# Side-chain substitutions in a minibinder against a PTS glucose-subfamily IIA component

The site on this target, the IIA component of a glucose-subfamily phosphotransferase system (PTS) from Mycobacteriales, mixes nonpolar side chains with histidines, threonines and charged groups. A binder has to cover the greasy surface without stranding the polar groups beside it. All structures and binding outcomes here are predictions, with no measured affinities behind them.

Target sequence: MFGHKKTQLIAPVSGQIIPLSEVPDPTFAQGTVGYGFGVKTSGESVVSPVEGEIIMMFRTAHAFTVRTDSGVEVLVHVGIDTGKLDGEGFEAIAVRGDKVEAGAPVVRLNNLADLEAKVPSMITVVVVTNAKKVEPGELHLDASFGDPVLELK

Starting binder, 71 residues: QIESEMKELIEQAIKLVKKFEKNPKLSDPDLKEARKLYDQLIKLINQTPEPSKNAERALIFVIVLRNIINQ

Predicted structure:
Amino acid sequence: MFGHKKTQLIAPVSGQIIPLSEVPDPTFAQGTVGYGFGVKTSGESVVSPVEGEIIMMFRTAHAFTVRTDSGVEVLVHVGIDTGKLDGEGFEAIAVRGDKVEAGAPVVRLNNLADLEAKVPSMITVVVVTNAKKVEPGELHLDASFGDPVLELK
Amino acid sequence: QIESEMKELIEQAIKLVKKFEKNPKLSDPDLKEARKLYDQLIKLINQTPEPSKNAERALIFVIVLRNIINQ
């Protein structure tokens, strides 16, 4: 087993970090999908929050899942109700099967202001979907893009 | 129709996930239900050619159910 490394999730997009409970989607906010955090998206480059493999890229490119070598799975869901846009304004930079470092580009947004006009929120959601595999550690609400936000134990 | 059936299955999945959160050792009947819900959601997703809120939520719960099934 890992004995020397702690997994940490970095902020995958520019913006203010918020507690998951403040995400404007009850399924995410109530923890039904897993534990994590939100980001009030202010940038257009979305990166992997963790080193691993892209195991799912939604066809619409608004969400993806990364699995670490230790088997932790992290869903990054850009915006709320953004799947209904059918890929408009989203470009996948990485595809299923790609190995990515933390901070590697995965999705590019094309005109955040236009996207904000079309959906209830562009808050990005980051959740550990197999939450029973690891426990959440310290959450850093003051983190910036690319900084550690959530430790996993 | 497909959308209402998908919504109903998603609600059933939510109930099962909440049960798992309280007790990670699901009973054999609950595990069978998880597998059934997983298969049913996949089938409905494949029948839905256009994006919808329920189709997206179904994909998310397929991920969660798979993790429960494979624990």

Substitutions are always in the binder. Each variant is built on and compared with the working design, the best one so far.

## 1. R66Y

R66Y is expected to reduce affinity. Binder R66, on helix 3, forms a salt bridge with target E73, although it also lies near the like-charged target R67. Tyrosine makes no lasting contact, so losing the bridge probably costs more than relieving the repulsion gains.

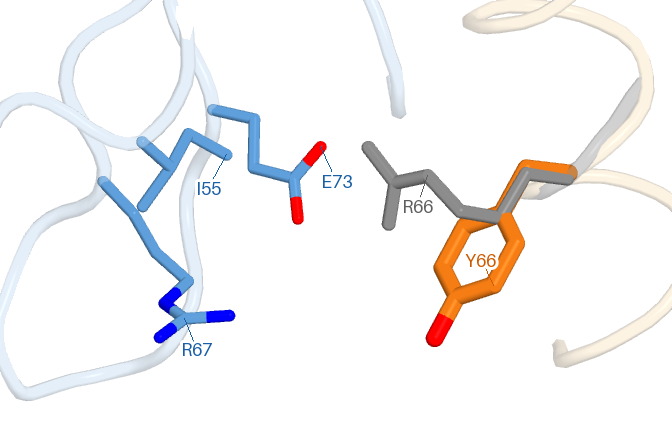
R66Y near target I55, R67 and E73, with the old side chain gray, the new one orange and target residues blue. In every panel, a dashed line is a polar contact in that particular model; only those that persist from model to model count as bonds in the text.

## 2. L59V

With L59V, predicted affinity is lower. Valine still rests against target F58, as leucine does, but binder I63, a turn further along helix 3, loses that ring. The smaller side chain may fill this nonpolar patch less well.

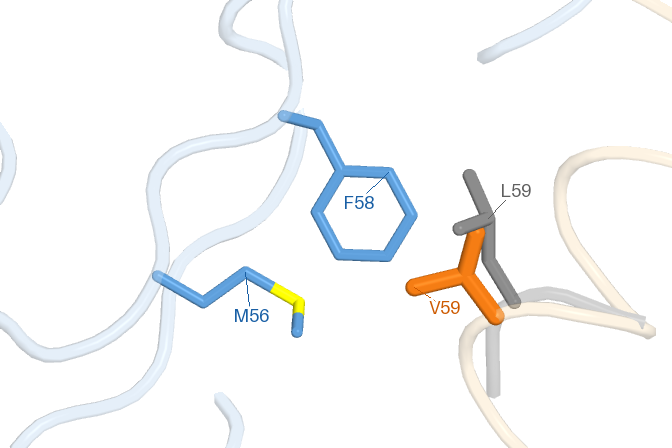
L59V beside target M56 and F58.

## 3. N67Q

N67Q is less likely to bind, by the model. Binder N67 hydrogen-bonds to the backbone and side chain of target T129 and lies against target N130. Glutamine's extra methylene may put the amide out of register, but the variant has no reliable pose to confirm this.

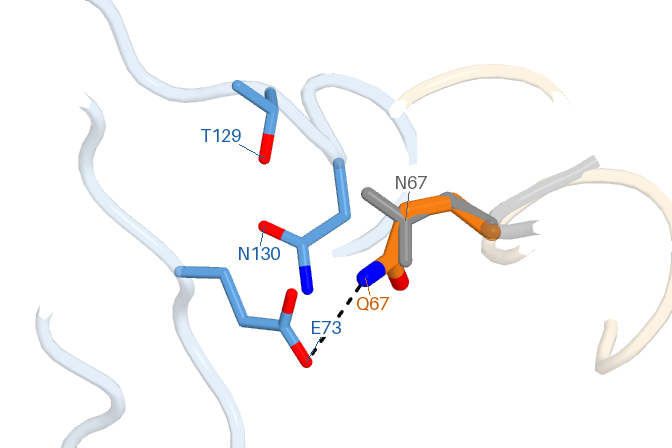
N67Q with target E73, T129 and N130.

## 4. L59V/F61W

L59V/F61W underperforms in silico. Valine keeps its contact with target F58, but whereas binder F61 covers target T27 and T32, tryptophan only grazes T27. The binder shifts: helix 3 picks up contacts, while helix 1 loses its packing on target T32 and K132. Since L59V is unfavorable alone, tryptophan's share is uncertain.

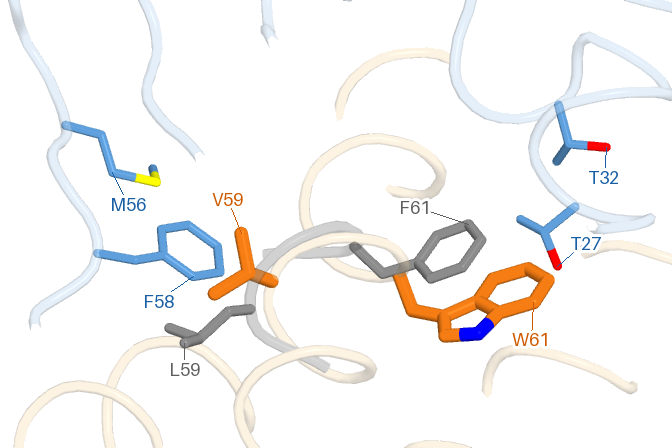
L59V/F61W with target T27, T32, M56 and F58.

## 5. P51M/N67H

P51M/N67H is expected to enhance affinity. In the loop before helix 3, binder P51 touches target D86. Methionine instead lies against target R59, T60 and G83 and forms a main-chain hydrogen bond with target K84. Unlike proline, it offers both a flexible side chain and a backbone NH.

Binder H67 retains a hydrogen bond to target T129 and contact with N130, and adds a hydrogen bond to target E73, a suitable partner for an imidazole donor. Binder I63 loses target F58. Neither substitution is tested alone, so the gain belongs to the pair, and both enter the working design.

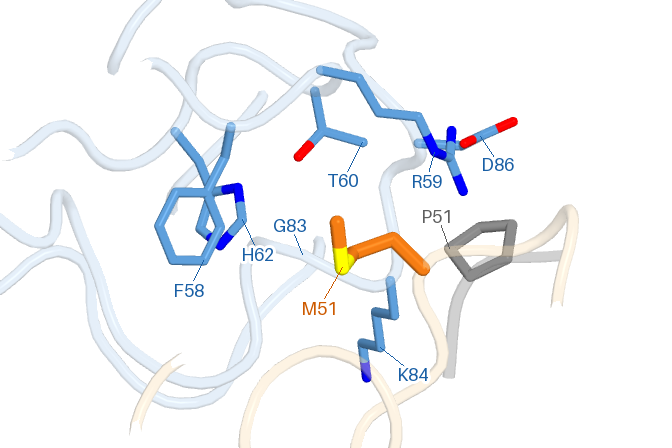
P51M among target F58, R59, T60, H62, G83, K84 and D86.

## 6. R66L

R66L is predicted to be harmful. Leucine gives up the salt bridge to target E73 and finds no steady partner. Elsewhere, binder M51 loses target R59 and T60, while binder K18 and F61 gain contacts. Together with R66Y, this suggests that position 66 contributes through its charge.

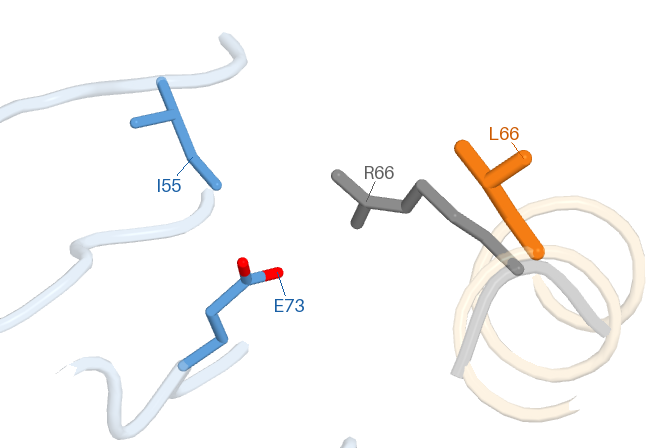
R66L near target I55 and E73.

## 7. F61I

Predicted affinity is essentially unchanged by F61I. Isoleucine merely brushes target T32, where phenylalanine covers both T27 and T32, and binder K53 no longer packs against target D81. The contacts do not explain why these losses are tolerated. F61 stays.

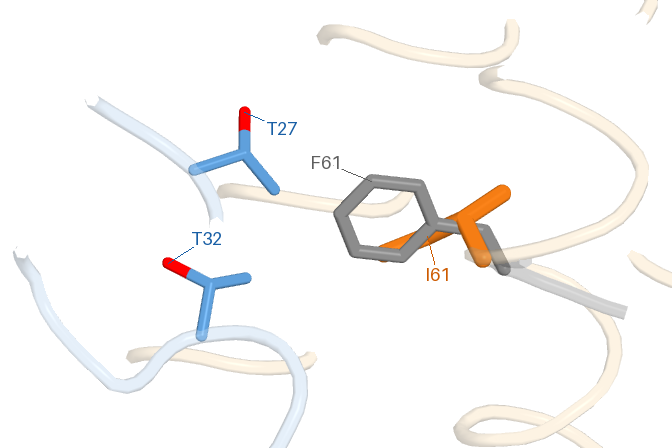
F61I beside target T27 and T32.

## 8. E56R/L59I

E56R/L59I is far less likely to bind, by the model, and no dependable pose emerges. In the working design, binder L59 touches target F58, while binder E56 hydrogen-bonds to target H62, H77 and the backbone of G83. Arginine replaces a compact acceptor with a long, positive donor, a plausible mismatch for that site, but this variant cannot separate the two substitutions.

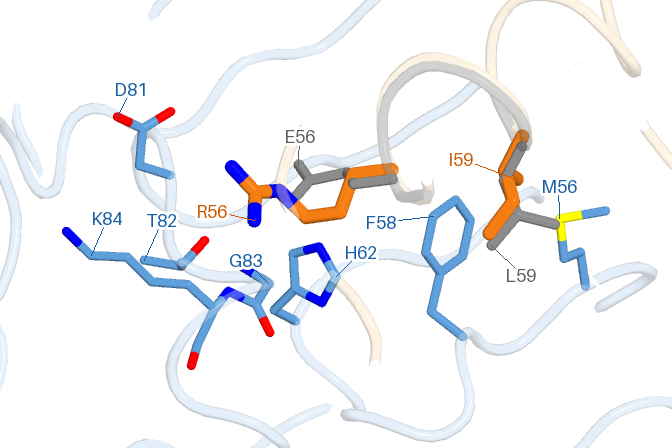
E56R/L59I laid onto the working design's pose, with target M56, F58, H62, D81, T82, G83 and K84.

## 9. E21D

E21D is predicted to be harmless, but no improvement. In the working design, E21 on helix 1 only skims target G31, T32 and K132. Aspartate makes a backbone hydrogen bond to K132, and target T32 trades binder V17 for K18. These small changes seem to balance, and E21 is retained.

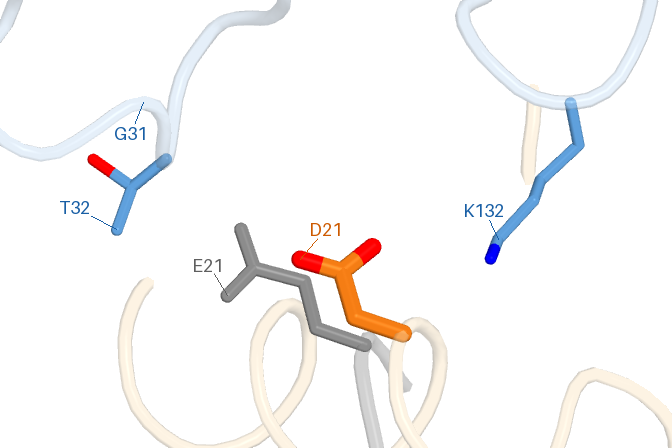
E21D with target G31, T32 and K132.

## 10. I60Y

With I60Y, predicted affinity is much lower. Binder I60 nestles against target F28, V33 and L75, a wholly nonpolar group. Tyrosine yields no credible pose, perhaps because its ring is too large and its hydroxyl would be buried without a partner.

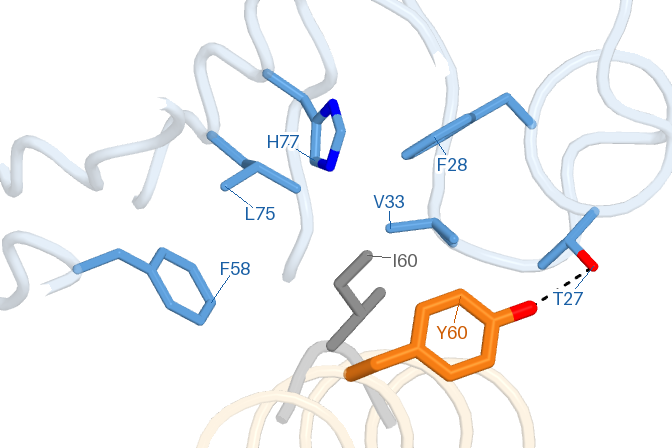
I60Y among target T27, F28, V33, F58, L75 and H77.

## 11. E21Q

E21Q outperforms the working design in silico. Where glutamate makes only glancing contact, glutamine hydrogen-bonds to the backbone of target G31 and T32. Its amide can donate to main-chain carbonyls, which the carboxylates of glutamate and aspartate cannot, and this may explain the gain. Q21 is carried forward.

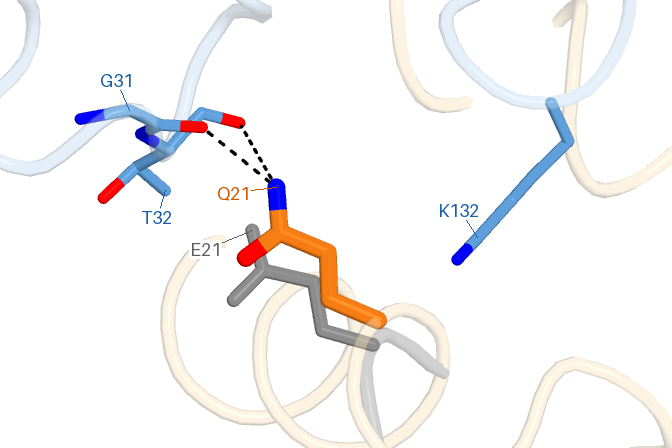
E21Q with target G31, T32 and K132.

## 12. M51Q/E56P

M51Q/E56P is expected to reduce affinity sharply. Glutamine keeps none of methionine's packing on target R59, T60 and G83. Proline lacks glutamate's hydrogen bonds to target H62, H77 and G83, and may also distort helix 3. The binder moves, bringing its I60 onto target F58 and breaking the salt bridge between binder K53 and target D81. Either substitution could contribute.

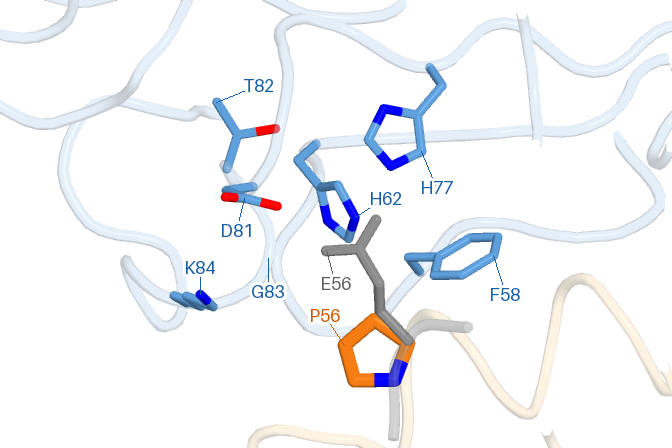
E56P near target F58, H62, H77, D81, T82, G83 and K84.

## 13. K36R

K36R performs about as well as the working design in silico. Neither lysine nor arginine at this helix 2 position engages the target, and the charge is conserved. K36 remains.

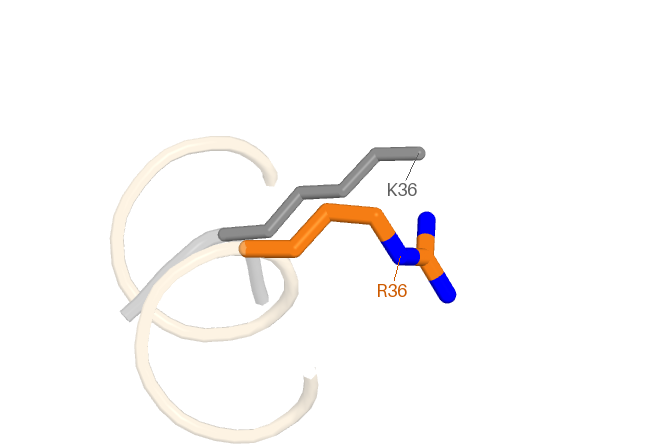
K36R, with no target residue close enough to be drawn.

## 14. S4G/L26P

S4G/L26P is predicted to be neutral. Position 4 in helix 1 and position 26 in a loop make no stable target contact before or after. The pair is not adopted.

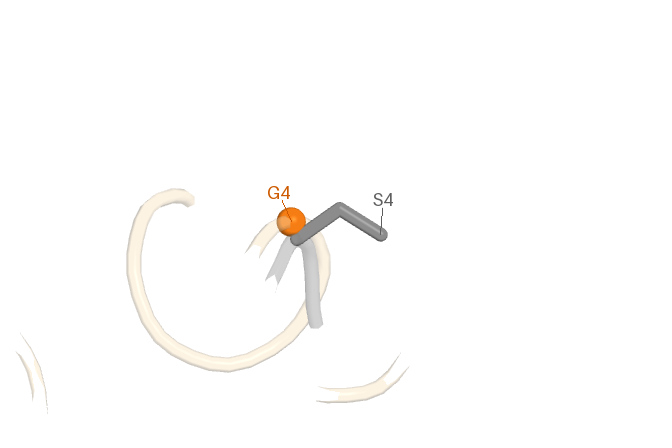
S4G, with no target residue near enough to show.

## 15. K18Q

K18Q leaves predicted affinity about level. Both side chains extend from helix 1 to touch target Q30 and T32 only lightly, so the charge appears to matter little. K18 is kept.

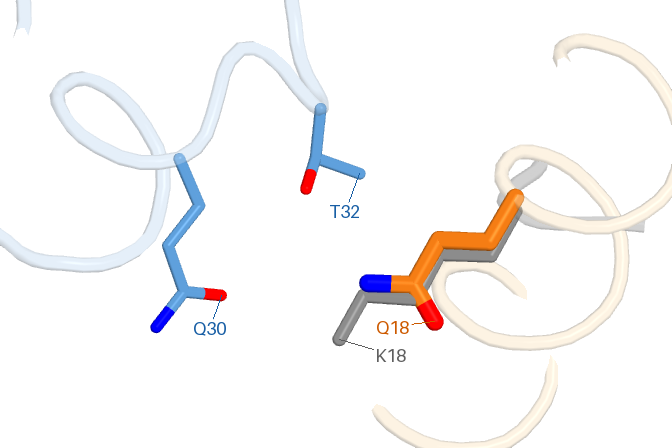
K18Q beside target Q30 and T32.

## 16. L59I

Predicted affinity is higher with L59I, which joins the working design. Leucine contacts target F58, whereas isoleucine reaches both F58 and M56. Binder M51 also gains target F58, while binder E56 loses packing on target H77 but keeps its hydrogen bond. Isoleucine branches like valine but has an extra carbon, so shape and reach together probably account for the fit. This result also points to E56R as the likely liability in variant 8.

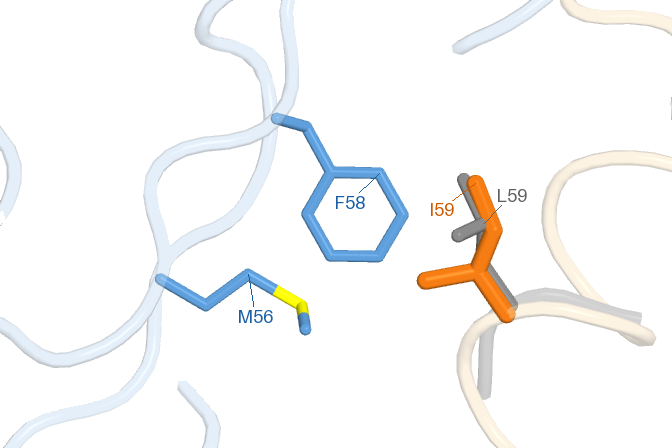
L59I beside target M56 and F58.

## The resulting design

The best design overall carries E21Q/P51M/L59I/N67H. It is predicted to bind far better than the starting binder, with a confidently modelled interface.

Final sequence: QIESEMKELIEQAIKLVKKFQKNPKLSDPDLKEARKLYDQLIKLINQTPEMSKNAERAIIFVIVLRHIINQ

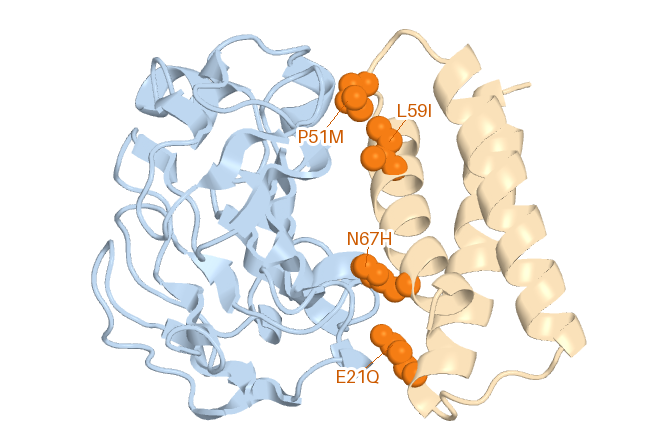
The whole final complex, with the target pale blue, the binder pale orange and side chains that differ from the start as orange spheres.

## What the target wants from a binder

The predictions favor a helix 3 with closely fitted aliphatic side chains: isoleucine at 59 against target M56 and F58, and isoleucine at 60 against target V33 and L75. Around these, they favor glutamate at 56 for target H62, H77 and G83, and arginine at 66 for target E73. Methionine at 51 and histidine at 67 are supported as a pair. On helix 1, the preferred residue at 21 is glutamine, a neutral donor for the target backbone at G31 and T32.

Binder I14, V17, I63 and V64 add nonpolar packing, and binder K53 pairs with target D81, but none of these is varied. Positions 4, 18, 26 and 36 tolerate the changes tried, and 61 accepts isoleucine.

The models argue against valine at 59, tyrosine at 60, uncharged hydrophobic residues at 66 and glutamine at 67. Replacing binder E56 also looks risky, although both variants that do so carry a second substitution.